# Nanobody substitutions against a GCN5-related N-acetyltransferase

The target was a GCN5-related N-acetyltransferase from Thermoproteaceae.

Target sequence: MRSGIEVRQCGLNIIDLVEDLERRIFRPSEVYTRGFLEWLCENCSNSSYVAVKDGVYVGYIITCIDRPGQGHVVSLGVLAEYRRMGVGRLLMCSSICRLRGIVDSIVLEVRVSNDAAINLYRSLGFRIHHTIPGYYSDGESAYFMVLDNEYLNQAYLKCQCGSEQG

Starting nanobody, numbered sequentially along the chain: EVQLVESGGRLVRTGGSLRLSCAASGDTFSIPVIGWFRQAPGKEREVVAEINVSKGRIWHADFVKGRFTISRDNAKNTVYLQMNSLKPEDTAVYYCAAYIYLPRGGFLLHWGQGTQVTVSS

Predicted starting complex, target first:
Amino acid sequence: MRSGIEVRQCGLNIIDLVEDLERRIFRPSEVYTRGFLEWLCENCSNSSYVAVKDGVYVGYIITCIDRPGQGHVVSLGVLAEYRRMGVGRLLMCSSICRLRGIVDSIVLEVRVSNDAAINLYRSLGFRIHHTIPGYYSDGESAYFMVLDNEYLNQAYLKCQCGSEQG
Amino acid sequence: EVQLVESGGRLVRTGGSLRLSCAASGDTFSIPVIGWFRQAPGKEREVVAEINVSKGRIWHADFVKGRFTISRDNAKNTVYLQMNSLKPEDTAVYYCAAYIYLPRGGFLLHWGQGTQVTVSS
Repeated sequence: MRSGIEVRQCGLNIIDLVEDLERRIFRPSEVYTRGFLEWLCENCSNSSYVAVKDGVYVGYIITCIDRPGQGHVVSLGVLAEYRRMGVGRLLMCSSICRLRGIVDSIVLEVRVSNDAAINLYRSLGFRIHHTIPGYYSDGESAYFMVLDNEYLNQAYLKCQCGSEQG
Repeated sequence: EVQLVESGGRLVRTGGSLRLSCAASGDTFSIPVIGWFRQAPGKEREVVAEINVSKGRIWHADFVKGRFTISRDNAKNTVYLQMNSLKPEDTAVYYCAAYIYLPRGGFLLHWGQGTQVTVSS
């Protein structure tokens, strides 16, 4: 039973909606350009998703395979008014389940100040691997977080991968 | 490392034309997207046009659509911005910029030094 949130594959056919979400979710200095979002939606569409609630696009995730065996969450965003509704977790789980059997790890970067996102990632089995000093344009550091091979099976269980398929 | 060198900025009259060039050099790393930004006095940088390097797909901002055209010469590793029907509002520093892969994964927008375009009345 879903909480009224649908998940759909992210692709070029909805690029205008993805661009709109990007501008509404992130600071102007952090917004990816139209051309780059198109590239991402072309090259990473198989593991990337948008969330829809009551006909409204409320969030998205872009996850790429950036080297053999490694998934990389490049962007995850949810509209502020929808953040307490499990959308981020649903989007993360959609990518994680899609990559089952394809990757040995999933990685991401996150602002060290973004406690909400860090807590979400930890709940899915991501662990802080190291800090990248001055990673963001404003000088803030990032945590590099890894969902390692030995924790992937637990993540699949936490995300209930396969139960929706069959 | 990637190096982006812009050229071609100068003073032109309203209604005139100008072609900007951006020579890309450095590592043999594939660049997903490269394009042009501008910054007018007192304004924030804004994207003008971009090109998907591997597929050649182009995008132009609405405020330049029909007047500016981005293109690329693969043999020279050079990206161009053809600017027609120039207006005083187009006066800005024009930057070449490319998304590049970081060693740890992810992407960073890398900038050239910029070239000044001034459109006189």

All structures were computer models, and effects on binding were predicted from them rather than measured.

## Step 1: K55R and L108Q

With K55R and L108Q, the predicted interaction was essentially undisturbed. In the binder's CDR2, lysine and arginine at position 55 both only grazed target E42. In CDR3, L108 had no consistent partner, whereas Q108 rested against target Y135. That added contact brought no evident advantage, and the starting design remained the running best.

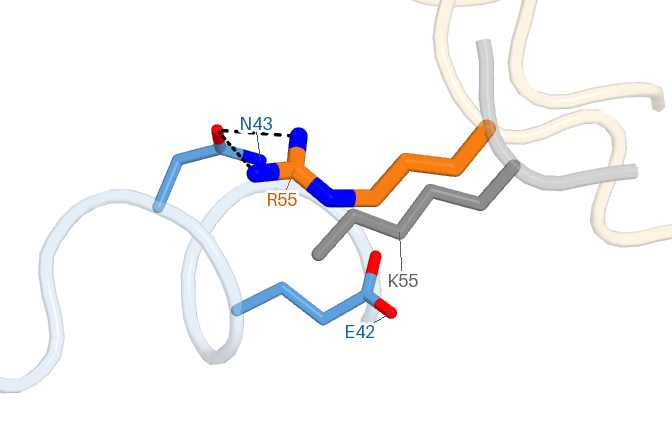
Binder substitution K55R beside target E42 and N43, with the old side chain gray, the new one orange and target residues blue. Dashes in these pictures mark polar contacts in a single prediction; the text counts only contacts that most of the models share.

## Step 2: R104E

Predicted affinity for the R104E variant went up. In CDR3, R104 had brushed target R67, H130 and F144. E104 settled against F144 and made a backbone hydrogen bond to target Q70, although binder V47 lost contact with target T33. Removing a positive charge near the target's R67 may have eased repulsion. R104E was carried forward.

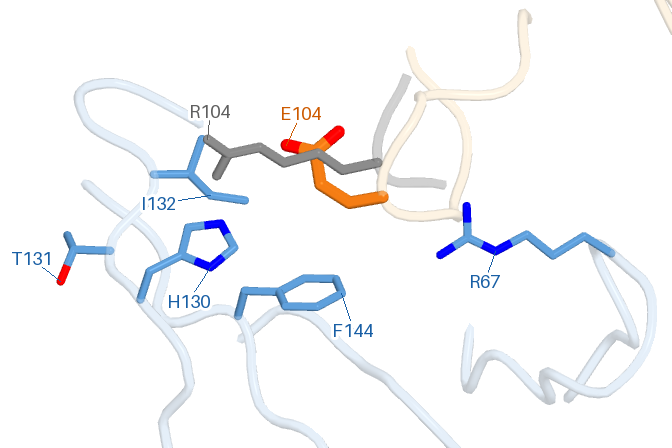
Binder substitution R104E with target R67, H130, T131, I132 and F144.

## Step 3: V33M and R57N

With V33M and R57N, binding was expected to decrease relative to the running best. In CDR1, M33 covered target G35, F36 and W39, as valine had. In CDR2, the shorter, neutral N57 gave up arginine's salt bridge to target E42, and binder N52 lost its hydrogen bond to the same residue. These losses offered a plausible explanation, though neither substitution was tested alone. Both were dropped.

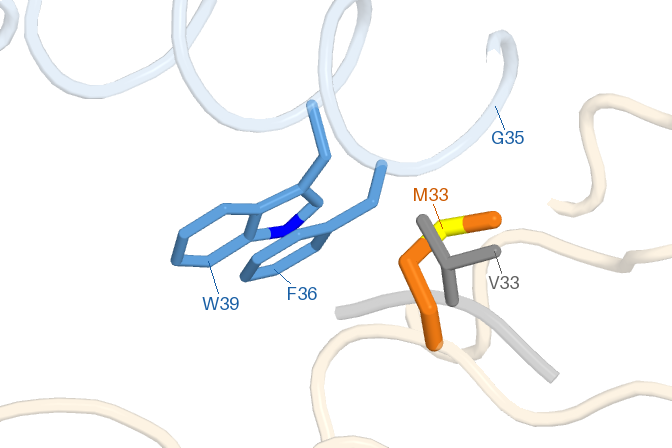
Binder substitution V33M with target G35, F36 and W39.

## Step 4: K55R and G106N

Modelling of K55R with G106N indicated impaired binding. Binder R55 turned a simple contact with target E42 into a salt bridge. In CDR3, however, G106 had made backbone hydrogen bonds to target D66 and H72, while N106 merely skimmed target Y135. Glycine permits close approaches and unusual backbone angles, which this loop may have needed. The pair was not kept.

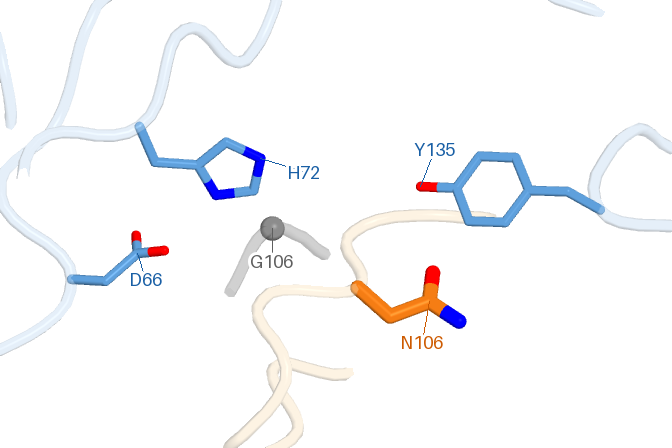
Binder substitution G106N with target D66, H72 and Y135.

## Step 5: K55E

In predicted binding, the K55E variant was about unchanged. Binder K55 had lain against target E42, and glutamate placed a like charge close to it. Repulsion would be the usual expectation, so the result suggested a tolerant position, perhaps because water could screen the charges. The running best retained K55.

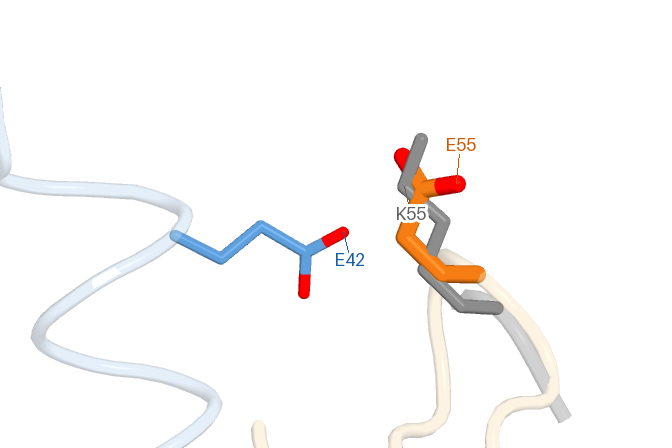
Binder substitution K55E beside target E42.

## Step 6: Y99H and P103M

The binder bearing Y99H and P103M, both in CDR3, was predicted to underperform the running best. Y99 had nestled against target Y32, T33 and F36 and hydrogen-bonded to the T33 backbone. The smaller histidine reached only F36. Meanwhile, M103 barely met target R67, with which proline had made a backbone hydrogen bond, and binder N52 lost its bond to target E42. Either substitution could have contributed, and neither was kept.

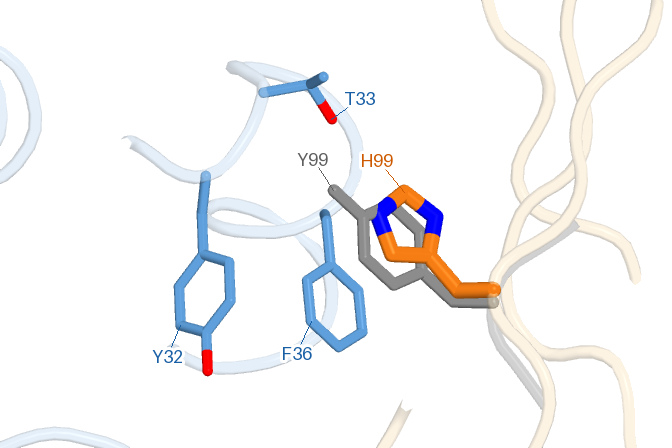
Binder substitution Y99H with target Y32, T33 and F36.

## Step 7: E104M

E104M left the modelled interaction about as strong as before. Methionine kept the contact with target F144 but lacked the backbone hydrogen bond to target Q70, while binder V47 regained target T33. Since a neutral side chain served about as well as glutamate, the gain in step 2 probably owed more to removing arginine than to adding a negative charge. E104 stayed.

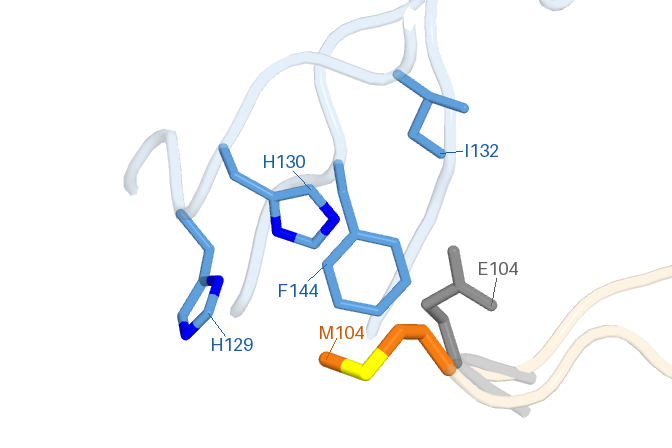
Binder substitution E104M with target H129, H130, I132 and F144.

## Step 8: P103Y

Predicted affinity rose with P103Y. Proline's backbone hydrogen bond to target R67 gave way to tyrosine packing against that residue, a pairing that suits an aromatic ring and arginine's flat charged group.

Contacts also shifted along CDR3. Binder Y101 gained a hydrogen bond to target H72 as binder G106 lost one, binder E104 met target H130, and binder G105 made a backbone hydrogen bond to target E109. Freeing the loop from proline's constraint may therefore have mattered too. P103Y joined the running best.

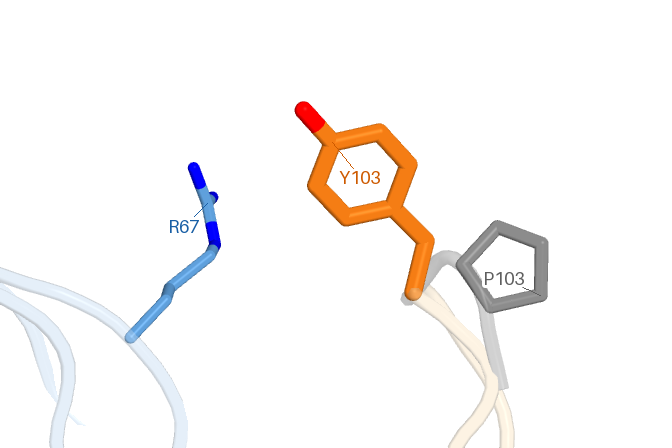
Binder substitution P103Y beside target R67.

## Step 9: V33M and E104F

Once V33M and E104F were introduced, binding was expected to fall far below that of the running best. Binder V33 had touched target F36 and W39, whereas methionine touched G35 and F36. Binder F104 still lay against target H130 and F144 but could not keep glutamate's hydrogen bond to H130. Binder W59 also parted from target R34. Added bulk at either site may have disturbed the fit, and both substitutions were discarded.

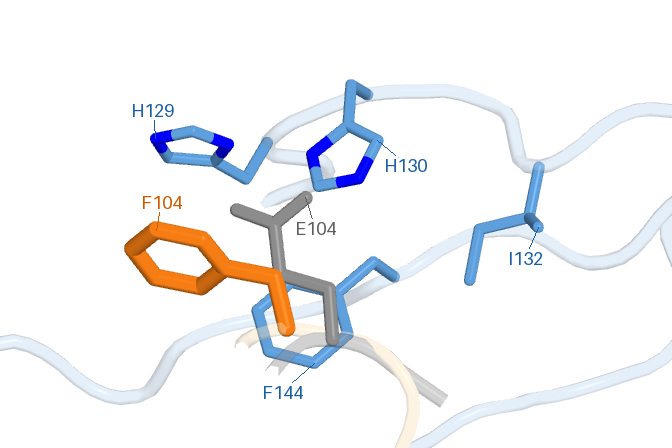
Binder substitution E104F with target H129, H130, I132 and F144.

## Step 10: Y101V and L108Q

For Y101V with L108Q, the prediction was impaired binding. Binder Y101 had hydrogen-bonded to target D66 and H72, but the short, nonpolar valine found no lasting partner. Q108 only grazed target Y135, where leucine had packed. Nearby, binder Y103 left target R67, and binder G105 lost its backbone bonds to target E109 and Y135, although binder G106 regained H72. Losing polar reach at 101 was a plausible cause, but was not isolated. The running best stood.

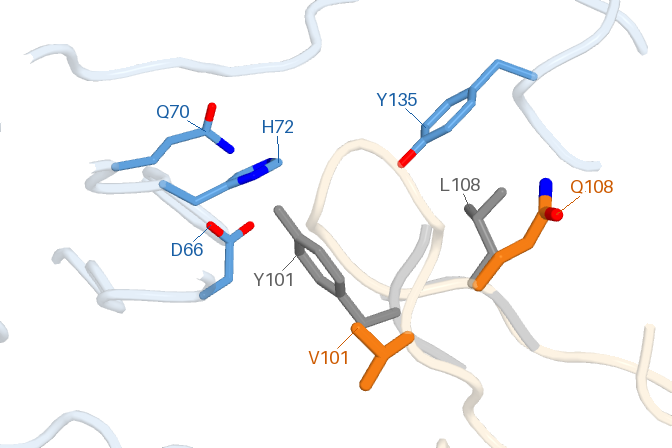
Binder substitutions Y101V and L108Q with target D66, Q70, H72 and Y135.

## Step 11: Y99A

In terms of predicted binding, the Y99A variant was severely impaired. Alanine removed both the ring that lay against target Y32, T33 and F36 and the hydroxyl that bonded to the T33 backbone. The variant could not be placed reliably on the target, so its contacts were unknown. This single substitution suggested that Y99 was an anchor, and tyrosine was retained.

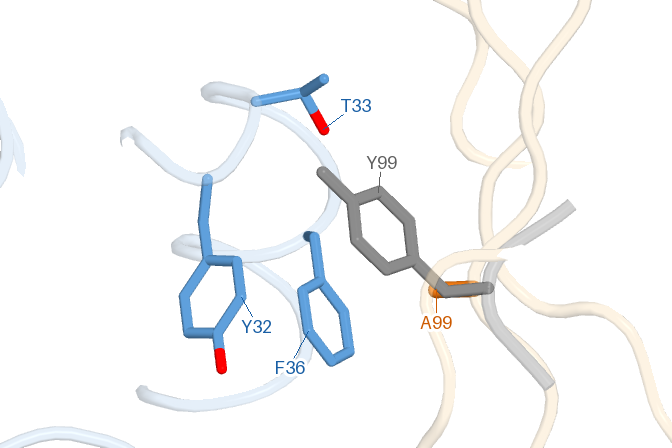
Binder substitution Y99A with target Y32, T33 and F36.

## Step 12: V33G

The binder bearing V33G fell short of the running best in the predictions. Valine had packed against target F36 and W39, and glycine had no side chain to do so. Binder Y99 also lost its packing against target T33, while binder K55 gained contact with target E42. Valine's compact hydrophobic group probably filled useful space beside the target's aromatic rings, and it stayed.

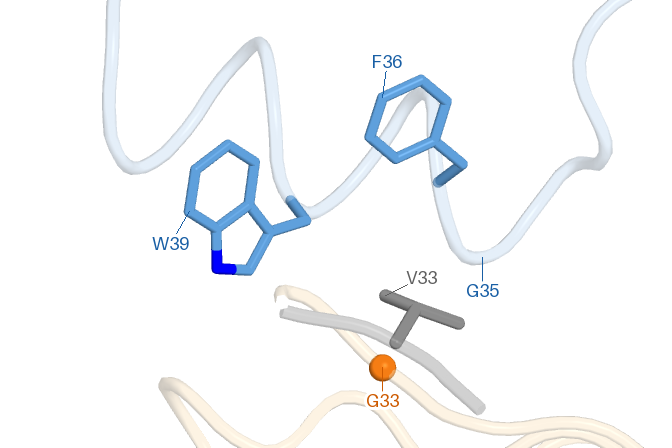
Binder substitution V33G with target G35, F36 and W39.

## Step 13: R57K and Y101Q

Together, R57K and Y101Q reinforced the predicted interaction. Binder K57 kept the salt bridge to target E38 but not the one to E42. Q101 preserved tyrosine's hydrogen bonds to target D66 and H72, as an amide can both donate and accept them.

Binder L102 and G106 gained contacts with target Y135, while binder Y103, E104 and G105 lost interactions with target R67, H130 and E109, respectively. These exchanges did not clearly explain the improvement or assign it to either substitution. Both were carried forward.

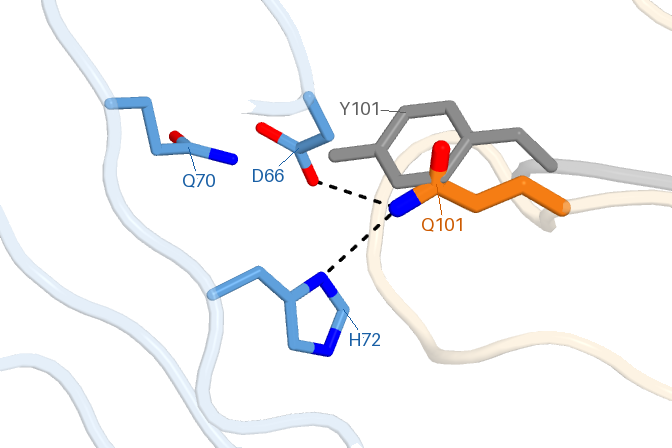
Binder substitution Y101Q with target D66, Q70 and H72.

## Step 14: Y99I

Predicted affinity for the Y99I variant dropped sharply. The binder adopted a different pose, with I99 against target F36 and W39. Tyrosine's contacts with target Y32 and T33, including the hydrogen bond, were gone. Hydrophobicity alone apparently could not replace a long, flat ring tipped with a hydroxyl, and Y99 remained.

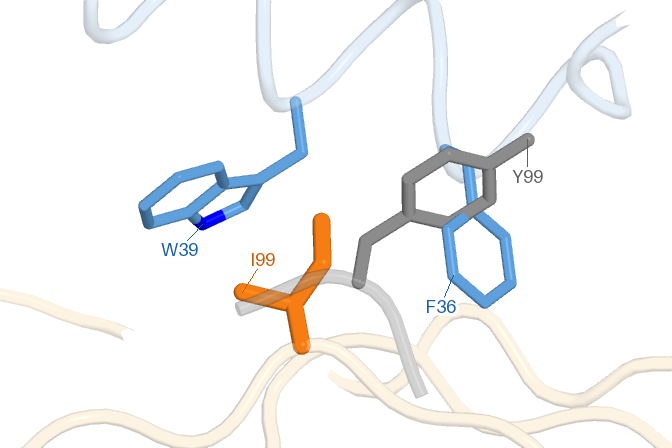
Binder substitution Y99I with target F36 and W39, the old binder superimposed on the new pose.

## Step 15: E50T and K57Y

With E50T and K57Y in CDR2, binding was expected to decrease greatly relative to the running best. Binder E50 had hydrogen-bonded to target T33 and the backbone of target G35, while K57 had formed a salt bridge with target E38. No trustworthy pose emerged for the variant. Threonine's shorter reach, tyrosine's lack of positive charge, or both could have been responsible. Neither was kept.

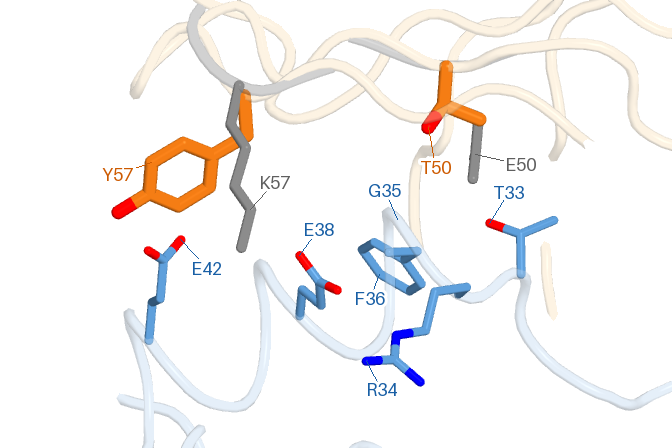
Binder substitutions E50T and K57Y, superimposed on the earlier design's pose, with target T33, R34, G35, F36, E38 and E42.

## Step 16: G106Y

Modelling of G106Y indicated greatly impaired binding. Binder G106 had made backbone hydrogen bonds to target E109 and Y135. Tyrosine instead pressed against target E109, I132, Y135 and F144, and binder L102 lost contact with Y135. Neither this packing nor new hydrogen bonds from binder E104 and G105 compensated. As with asparagine, a side chain here may have obstructed the backbone's approach. Glycine stayed.

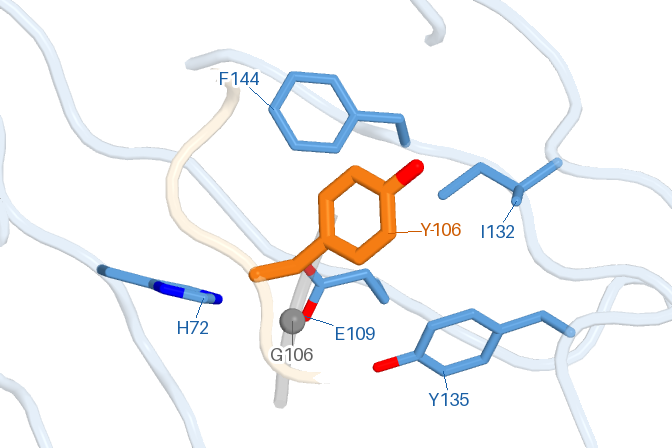
Binder substitution G106Y with target H72, E109, I132, Y135 and F144.

## Step 17: P32L and K57R

In predicted binding, the variant with P32L and K57R was improved. In CDR1, proline had touched target F36 and W39, whereas leucine touched only W39. The restored R57 bridged both target E38 and E42, where lysine had reached only E38.

Binder F107 gained packing against target L40 and C64, and binder G106 replaced Q101 as a hydrogen-bond partner of target D66. Binder L102 and E104 lost packing against target Y135 and H130, respectively. Broader charge pairing and a snugger F107 may have outweighed the losses, though the two substitutions' effects were not separated. Both were kept.

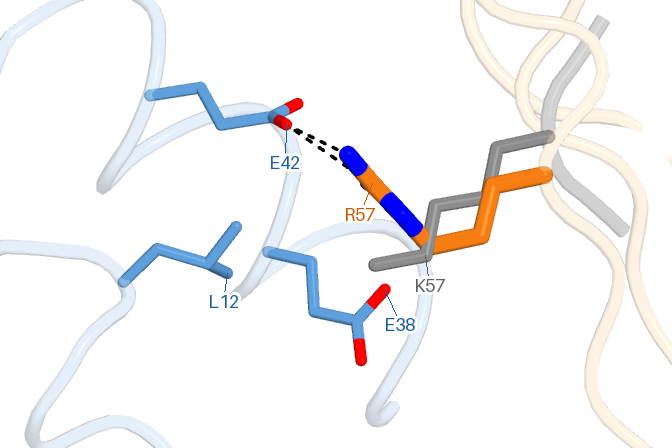
Binder substitution K57R with target L12, E38 and E42.

## The resulting design

The best design overall came from step 17 and was predicted to bind far better than the start. It carried P32L, Y101Q, P103Y and R104E, with position 57 back at its starting arginine.

Final sequence: EVQLVESGGRLVRTGGSLRLSCAASGDTFSILVIGWFRQAPGKEREVVAEINVSKGRIWHADFVKGRFTISRDNAKNTVYLQMNSLKPEDTAVYYCAAYIQLYEGGFLLHWGQGTQVTVSS

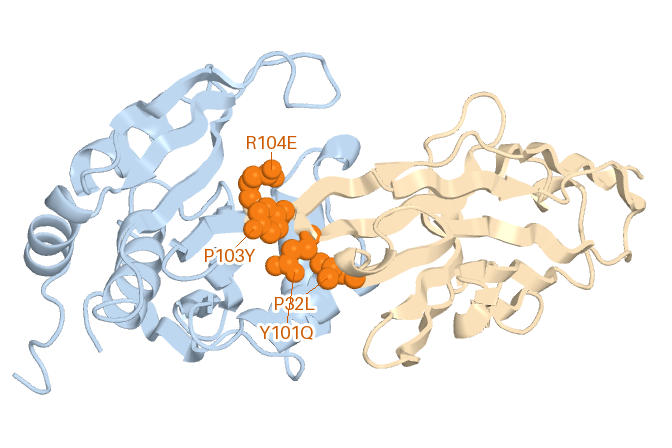
The final complex, with the target pale blue, the binder pale orange and side chains that differ from the start as orange spheres.

## What the predictions favored

The modelled interface centered on the target's stretch from Y32 to E42. Against it, the predictions favored tyrosine at binder position 99, supplying both ring packing and a hydrogen bond to the target backbone. They also favored a compact hydrophobic residue at 33: glycine fared worse than valine, as did both pairs containing methionine. Binder L32 and F107 added hydrophobic cover around target W39, while framework residues F37 and V47 met target T33.

On the polar side, the best design used binder E50 to hydrogen-bond to target T33 and G35, and binder N52 to reach target E42. A positive residue at binder position 57 suited target E38 and E42, with both lysine and arginine appearing in improved pairs.

In CDR3, the predictions favored glycine at 106, tyrosine over proline at 103, and glutamate or methionine over arginine at 104. A polar residue such as glutamine suited 101, though it was changed only in pairs. Positions 101, 103 and 104 were not among the final model's steady contacts, so they may have acted through loop shape. Position 55 tolerated either charge.

The changes to avoid, by these predictions, were replacing binder Y99, adding a side chain at 106 and removing the one at 33. Paired substitutions also cautioned against shortening E50 or losing the positive charge at 57.